This site on an AAA family ATPase from Fusobacteriaceae posed a mixed chemical problem: aromatic and aliphatic side chains lay among charged residues and loops with open backbone groups. A nanobody had to cover the greasy parts without stranding the polar ones. All structures here were computer models, and all effects on binding were predicted from them, not measured.

Target: MKIIFIAGIHGVGKTTFCKKYELKNVYTASELIKNYKIIDGKLTKNIFENQDILIEAISQIKEEKIYLDGHLCLLDFSGKIKELPLELYKKLNILEIILLISTPFKIQERLNKRDKTIYNVELLKKFQEKEIERAKYIAQELNIKLTILEN

Starting nanobody: QVQLQESGGGLVMTGGSLRLSCAVSGRTSGIIAVAWFRQAPGKEREFVSGMMILEETDYSADSVKDRFTISRDKTKNTVYLQMNSLKPEDTAVYYCAARLDLGGAGRLRSGRYLYWGQGTQVTVSS

Here is the predicted structure of the unmutated complex.
């Protein structure tokens, strides 16, 4: 299976991008995890277990090529930005990364609509900077193509 | 200011179920997480289950992770704790808490701005 990873922080517009360009076989990592948990019924919920669930859920997909909408960094309960482990992306056999970026104000506007809460712009700026740094690191370590698009 | 109001506690037999509700209102700007804590008599308050709003992910303490499920209704700004297969050791006052990130404007770094509800009693009898 070949995976094109669509990265970018929450609110950058990944869903809109996928619809605009009519991409086929698009899967959202968070939805794959949620749907798999419903079927299995007893999996525990934490960052590391979500990674194992994601890998297993993807292994059930029969398409030869998919787009995976996901993240390279996540915010933890203490408010720290955590990098997801490189080993996850190795196990997924990512062919390339398409990283979407947007201005922090546009990101905030989209998230306000989604979450009914107004996030701090400096948090969103830092989060996106970390996502960009992580995308470059993963692309270099795995020797894969990185495309950065403003959305 | 954020206001949190718990409901749904009560008396239930071992093996039973309850669903707790936490209504979130007021100035909800900056909320990054909502979580449930509990405190049994003579014990320290402990984490039960939490939800990261931005990531739309949840996690639970090991002691409850296969029995309790946290969920959110965005239209009502309400977070739920579904508690199944209840045991006497689950008897406690359950508190809802919200974590805010005010962008470093305050002195409490790492998102230490927590607002708490008043709690709801859960009693599990034999």

Numbering is sequential along each chain, not by an antibody scheme. At the start, the binder's CDR1 and CDR2 loops covered target Leu75, Phe77 and Tyr119, while CDR3 met target Phe77 and Ser78. Each trial modified the incumbent, the best binder so far.

## Trial 1: Positions 29 and 30

Glycine went in place of Ser29, which grazed target Thr117 and Ile118, and leucine in place of Gly30, whose backbone hydrogen-bonded to that of Ile118. Predicted binding was weaker, and the starting design stayed. No reliable pose emerged, and neither substitution could be singled out.

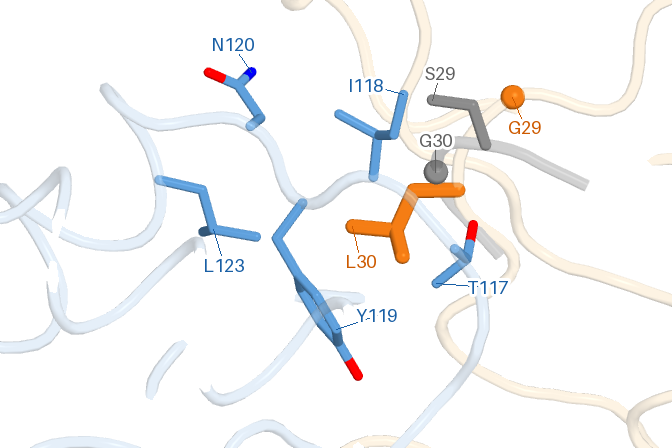
Glycine at 29 and leucine at 30 near target Thr117, Ile118 and Tyr119, with old side chains gray, new ones orange and target residues blue. Each close-up shows one of several predicted models, with close polar atoms joined by dashes; the text goes by what most predictions agree on, which may be fewer bonds.

## Trial 2: Position 101

CDR3 received tryptophan in place of Asp101, which only brushed target Asn120 and Leu123. Predicted affinity rose sharply, making this the incumbent. In a shifted pose, Trp101 lay against target Gly79, Asn120, Leu123 and Lys126 and hydrogen-bonded to the Gly79 backbone. The indole probably bridged a surface that aspartate could not span. Binder Ser29 also settled against target Ile118, and binder Arg112 against target Lys80.

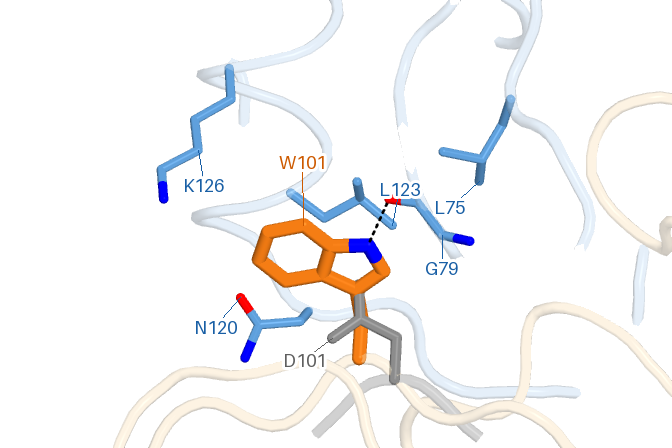
Tryptophan in place of Asp101, with target Gly79, Asn120, Leu123 and Lys126.

## Trial 3: Position 56

Next came tryptophan in place of Glu56, a CDR2 residue salt-bridged to target Arg114 but close to the like-charged Asp115. This was predicted to impair binding severely and was dropped. The variant had no dependable pose, but the salt bridge plausibly outweighed any repulsion.

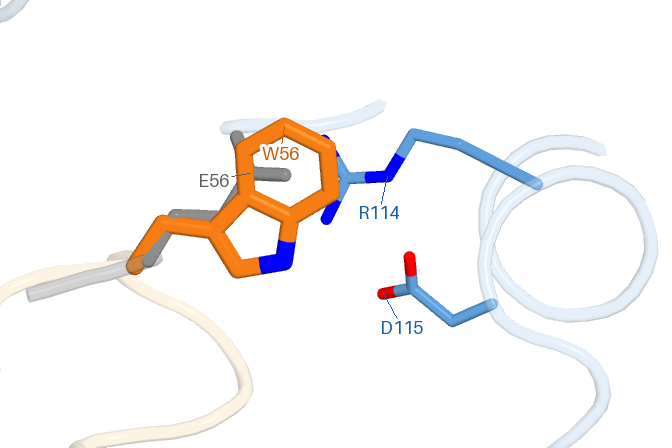
Tryptophan in place of Glu56, with target Arg114 and Asp115.

## Trial 4: Positions 32, 54 and 99

This trial put leucine in place of Ile32, tyrosine in place of Leu54 and tyrosine in place of Arg99. Ile32 had touched target Leu75 and Tyr119, Leu54 had sat among target His10, Leu111, Tyr119 and Phe127, and Arg99 had bonded to the target's Phe77 backbone. Predicted affinity was far lower, so the incumbent stood. Tyrosine may have crowded the pocket around 54, though no firm pose supported this and the other substitutions could have been responsible.

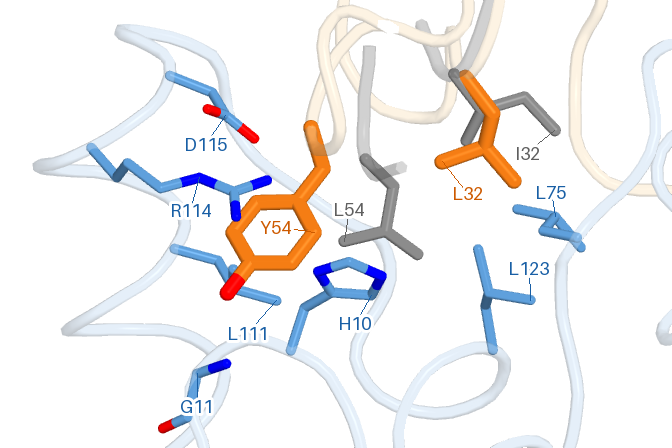
Tyrosine at 54 and leucine at 32, overlaid on the earlier pose with target His10, Leu75 and Leu111.

## Trial 5: Position 112

Lysine was tried in place of Arg112, which rested on target Gly79 and Lys80 despite the latter's like charge. It was expected to reduce affinity and was not kept. Lys112 held no steady contact, the pose shifted, and binder Ile32 lost target Tyr119, although binder Lys74 gained a salt bridge to target Asp115. With charge unchanged, arginine's reach or flat tip probably made the difference.

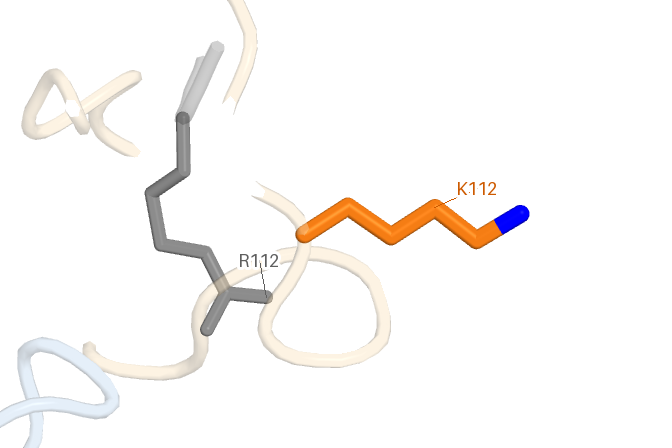
Lysine in place of Arg112, with the old binder overlaid on the new pose.

## Trial 6: Position 29

CDR1 took phenylalanine in place of Ser29, which leaned on target Ile118. Predicted affinity fell steeply, and serine stayed. The complex could not be modelled with confidence; perhaps the ring lacked room beside the target loop.

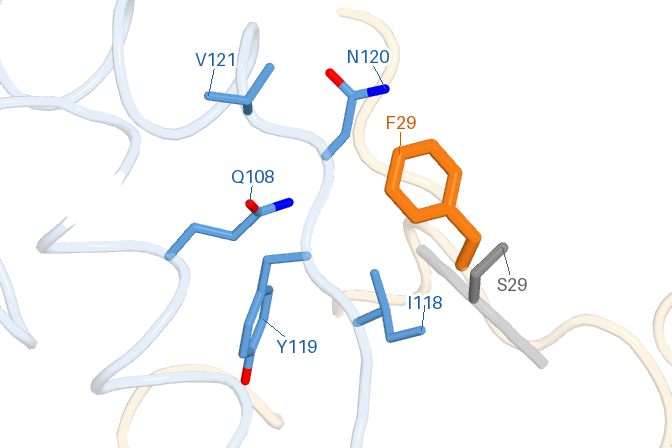
Phenylalanine at 29, overlaid on the earlier pose with target Ile118, Tyr119 and Asn120.

## Trial 7: Positions 54 and 103

Methionine went in place of the pocket residue Leu54, and proline in place of Gly103, which skimmed target Asn120. Predicted binding was stronger, and both were carried forward. Met54 kept leucine's packing partners and its backbone hydrogen bonds to target His10, Arg114 and Tyr119, while Pro103 only grazed the target. A flexible methionine may have fitted better, or proline may have stiffened CDR3; the contacts did not say.

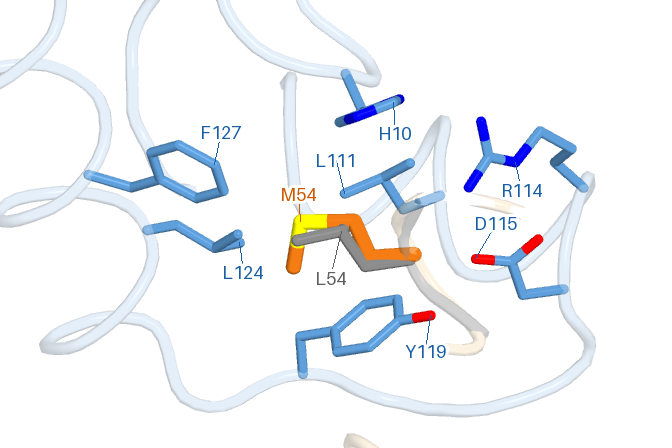
Methionine in place of Leu54, with target His10, Leu111, Tyr119 and Phe127.

## Trial 8: Position 33

Here the substitution was leucine in place of Ala33, which sat against target Phe77. Predicted binding was much weaker, and alanine remained. No convincing pose was found, possibly because the ring left space for little beyond a methyl group.

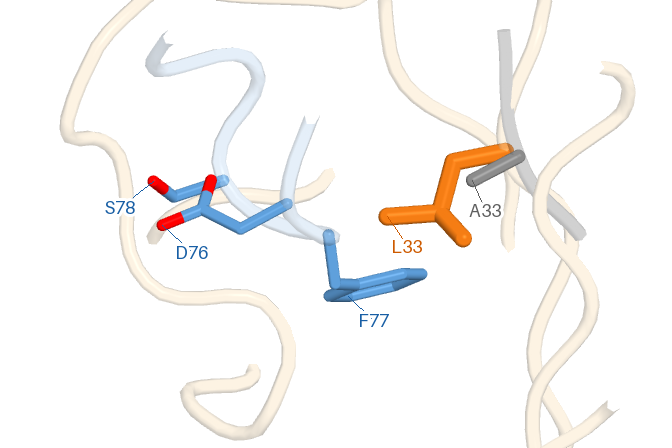
Leucine at 33, overlaid on the earlier pose with target Asp76, Phe77 and Ser78.

## Trial 9: Positions 53 and 103

Glutamate went in place of Ile53, which contacted target Asp115, and leucine in place of Pro103, at the fringe of target Asn120 and Glu122. The pair was expected to reduce affinity greatly and was discarded. With the pose uncertain, repulsion from Asp115 and a loosened CDR3 both remained possible causes.

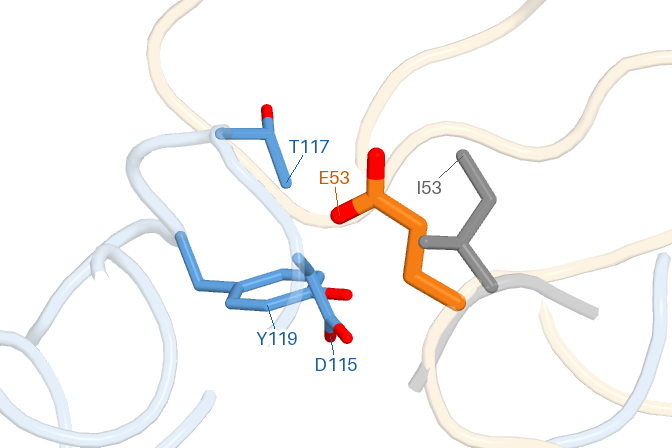
Glutamate at 53, overlaid on the earlier pose with target Asp115, Thr117 and Tyr119.

## Trial 10: Positions 55, 57 and 113

This trial combined glutamine in place of Glu55, serine in place of Thr57 and glycine in place of Tyr113. Only Glu55 had steady contacts, with target His10, Leu74 and Leu75. The set was predicted to improve binding and became the incumbent. Gln55 kept that packing and a hydrogen bond to the Leu75 backbone. Binder Arg72 gained a bond to target Thr117, while bonds to target His10 and Ser78 disappeared. A neutral amide may have been cheaper to bury, but no substitution was tested alone.

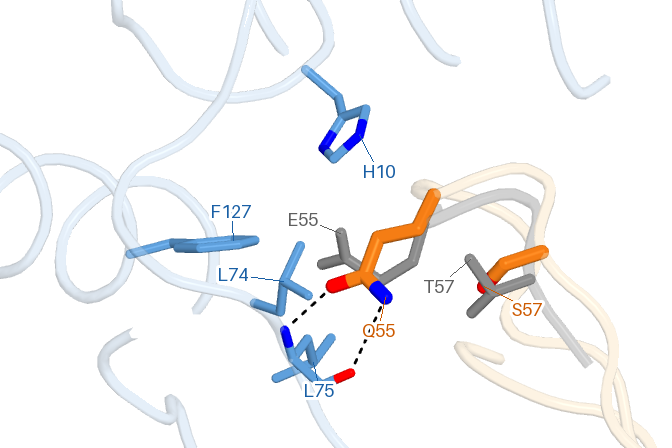
Glutamine at 55 and serine at 57, with target His10, Leu74 and Leu75.

## Trial 11: Positions 35 and 108

Leucine went in place of Ala35, which touched target Phe77, and phenylalanine in place of Leu108, which scarcely reached target Lys80. Predicted affinity was essentially unchanged, and the incumbent held. Phe108 now rested on Lys80. Phe77 still met position 35 and gained binder Phe47 and Tyr59, but lost packing from binder Arg99 and Leu114, suggesting an even trade.

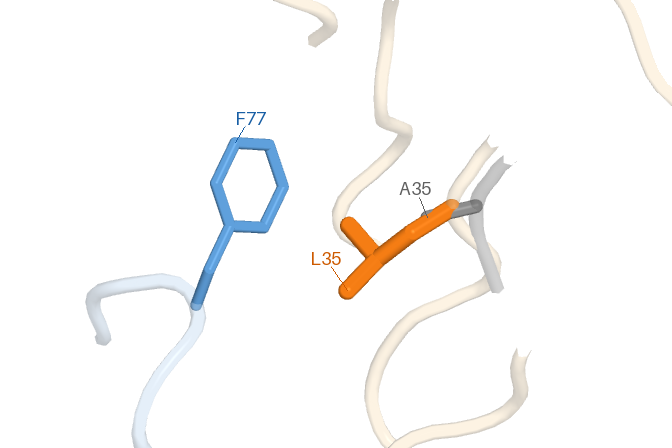
Leucine in place of Ala35, with target Phe77.

## Trial 12: Positions 55 and 99

The binder received isoleucine in place of Gln55 and tryptophan in place of Arg99. The old residues had hydrogen-bonded to the target backbone at Leu75 and Phe77, respectively. Predicted affinity fell a long way, and neither was retained. The nanobody adopted a different pose, with position 55 on target Asp52 and Ile55, and Trp99 on target Tyr36, Ile39, Thr44 and Phe48. Losing those hydrogen bonds may have unmoored it.

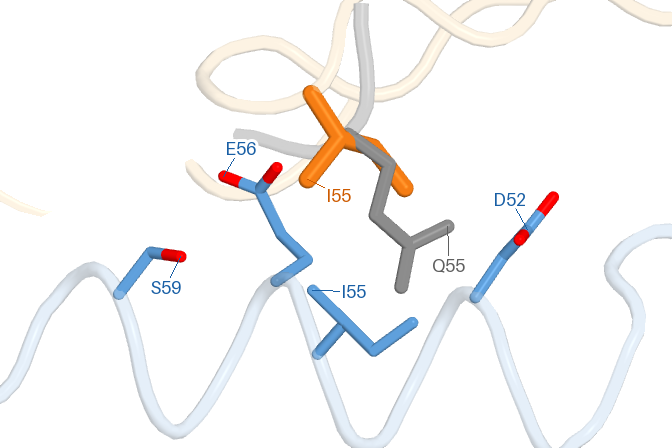
Isoleucine at binder position 55 near target Asp52, Ile55 and Glu56, with the old binder overlaid on the new pose.

## Trial 13: Positions 30, 101 and 108

Lysine went in place of Gly30, leucine in place of Trp101 and tyrosine in place of Leu108. Gly30 had paired with the target's Ile118 backbone, Trp101 had reached from target Gly79 to the Leu123 helix, and Leu108 was peripheral. Predicted binding was far weaker, leaving the incumbent in place. Leu101 touched only Leu123, the Ile118 backbone bond passed to binder Ser29, and Tyr108 merely brushed target Ser78. Loss of the indole was a likely contributor, though it was not isolated.

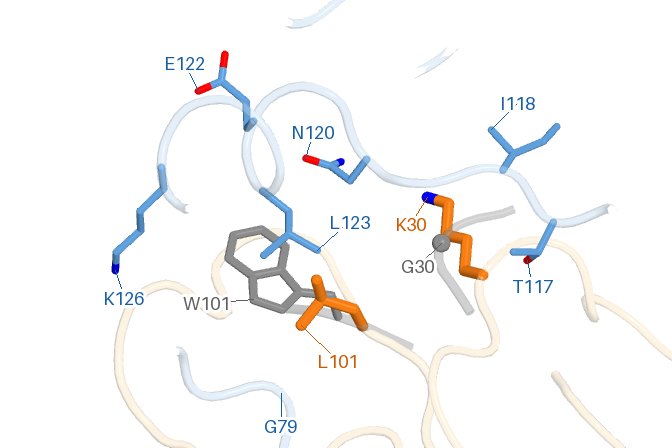
Leucine at 101 and lysine at 30, with target Gly79, Ile118 and Leu123.

## Trial 14: Position 54

Arginine was put in place of Met54, which nestled among target His10, Leu111, Tyr119 and Phe127. Predicted affinity was much lower, so methionine stayed. There was no trustworthy pose, but a largely nonpolar pocket beside target Arg114 would presumably resist a positive charge.

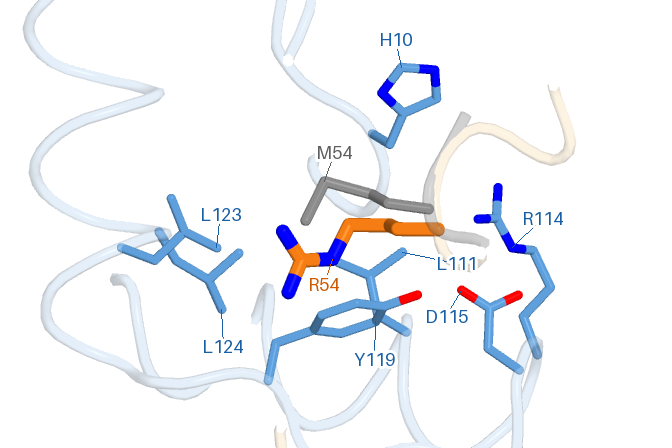
Arginine at 54, overlaid on the earlier pose with target His10, Leu111, Arg114 and Tyr119.

## Trial 15: Positions 54 and 56

Aspartate went in place of Met54 in that same pocket, with tryptophan in place of Glu56, the partner of target Arg114. Together they were predicted to impair binding heavily and were set aside. No pose was secure. Burying a carboxylate would probably be costly, but Trp56 alone had already caused a large predicted loss.

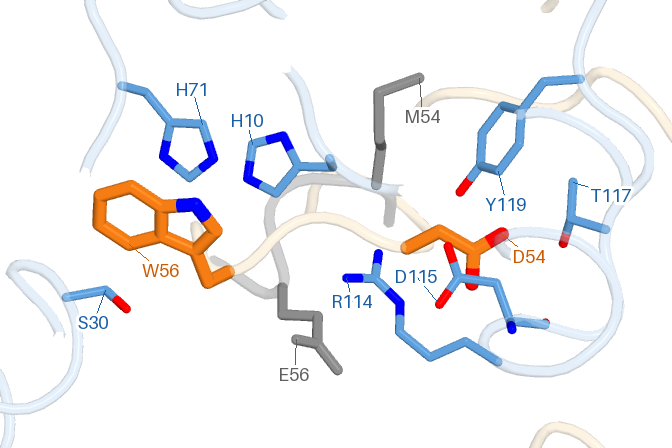
Aspartate at 54 and tryptophan at 56, overlaid on the earlier pose with target His10, Arg114 and Asp115.

## Trial 16: Positions 29, 55 and 99

This trial put tyrosine in place of Ser29, asparagine in place of Gln55 and isoleucine in place of Arg99. Ser29 by then only grazed target Ile118, while the others bonded to the target backbone at Leu75 and Phe77. Predicted affinity fell markedly, and the incumbent remained. The pose was unresolved; bulk at 29 or lost hydrogen bonds could each have contributed.

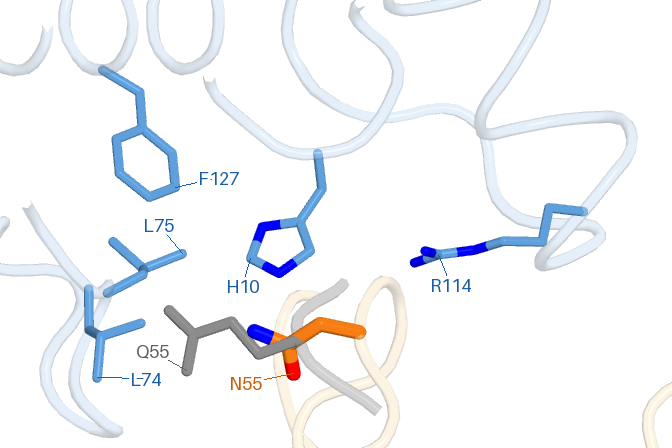
Asparagine at 55, overlaid on the earlier pose with target His10, Leu74 and Leu75.

## What the predictions favored

The best design came from trial 10: QVQLQESGGGLVMTGGSLRLSCAVSGRTSGIIAVAWFRQAPGKEREFVSGMMIMQESDYSADSVKDRFTISRDKTKNTVYLQMNSLKPEDTAVYYCAARLWLPGAGRLRSGRGLYWGQGTQVTVSS

It carried Met54, Gln55, Ser57, Trp101, Pro103 and Gly113, with a confidently modelled interface and far stronger predicted binding than the start.

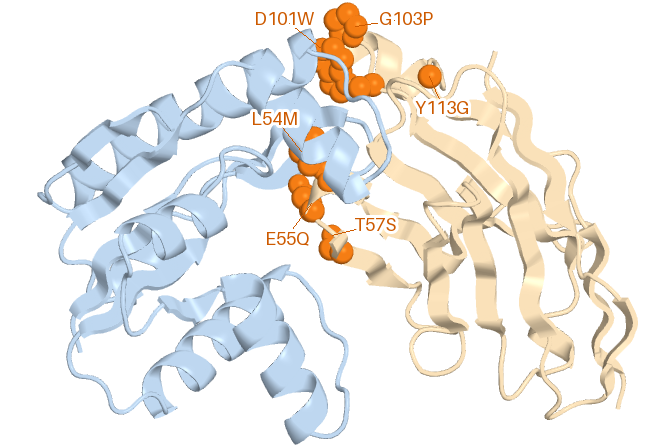
The final complex, with the target pale blue, the binder pale orange and side chains that differ from the start as orange spheres.

The predictions most clearly favored tryptophan at binder position 101, spanning target Gly79 and the Leu123 helix. They also favored a nonpolar, flexible side chain at 54, glutamate at 56 facing target Arg114, and arginine over lysine at 112. Binder Gln55 and Arg99 supplied hydrogen bonds to the target backbone, as did Gly30 and the framework residues Lys65, Arg72 and Lys74. Binder Ile32, Ala33, Ala35, Met52 and Leu114 covered the nonpolar patch around target Leu75 and Phe77.

The models argued against bulk at binder positions 29 and 33, positive charge at 54 and tryptophan at 56. Less certainly, because the evidence came from combined substitutions, they disfavored acids at 53 or 54 and hydrophobic replacements for the hydrogen-bonding side chains at 55 and 99.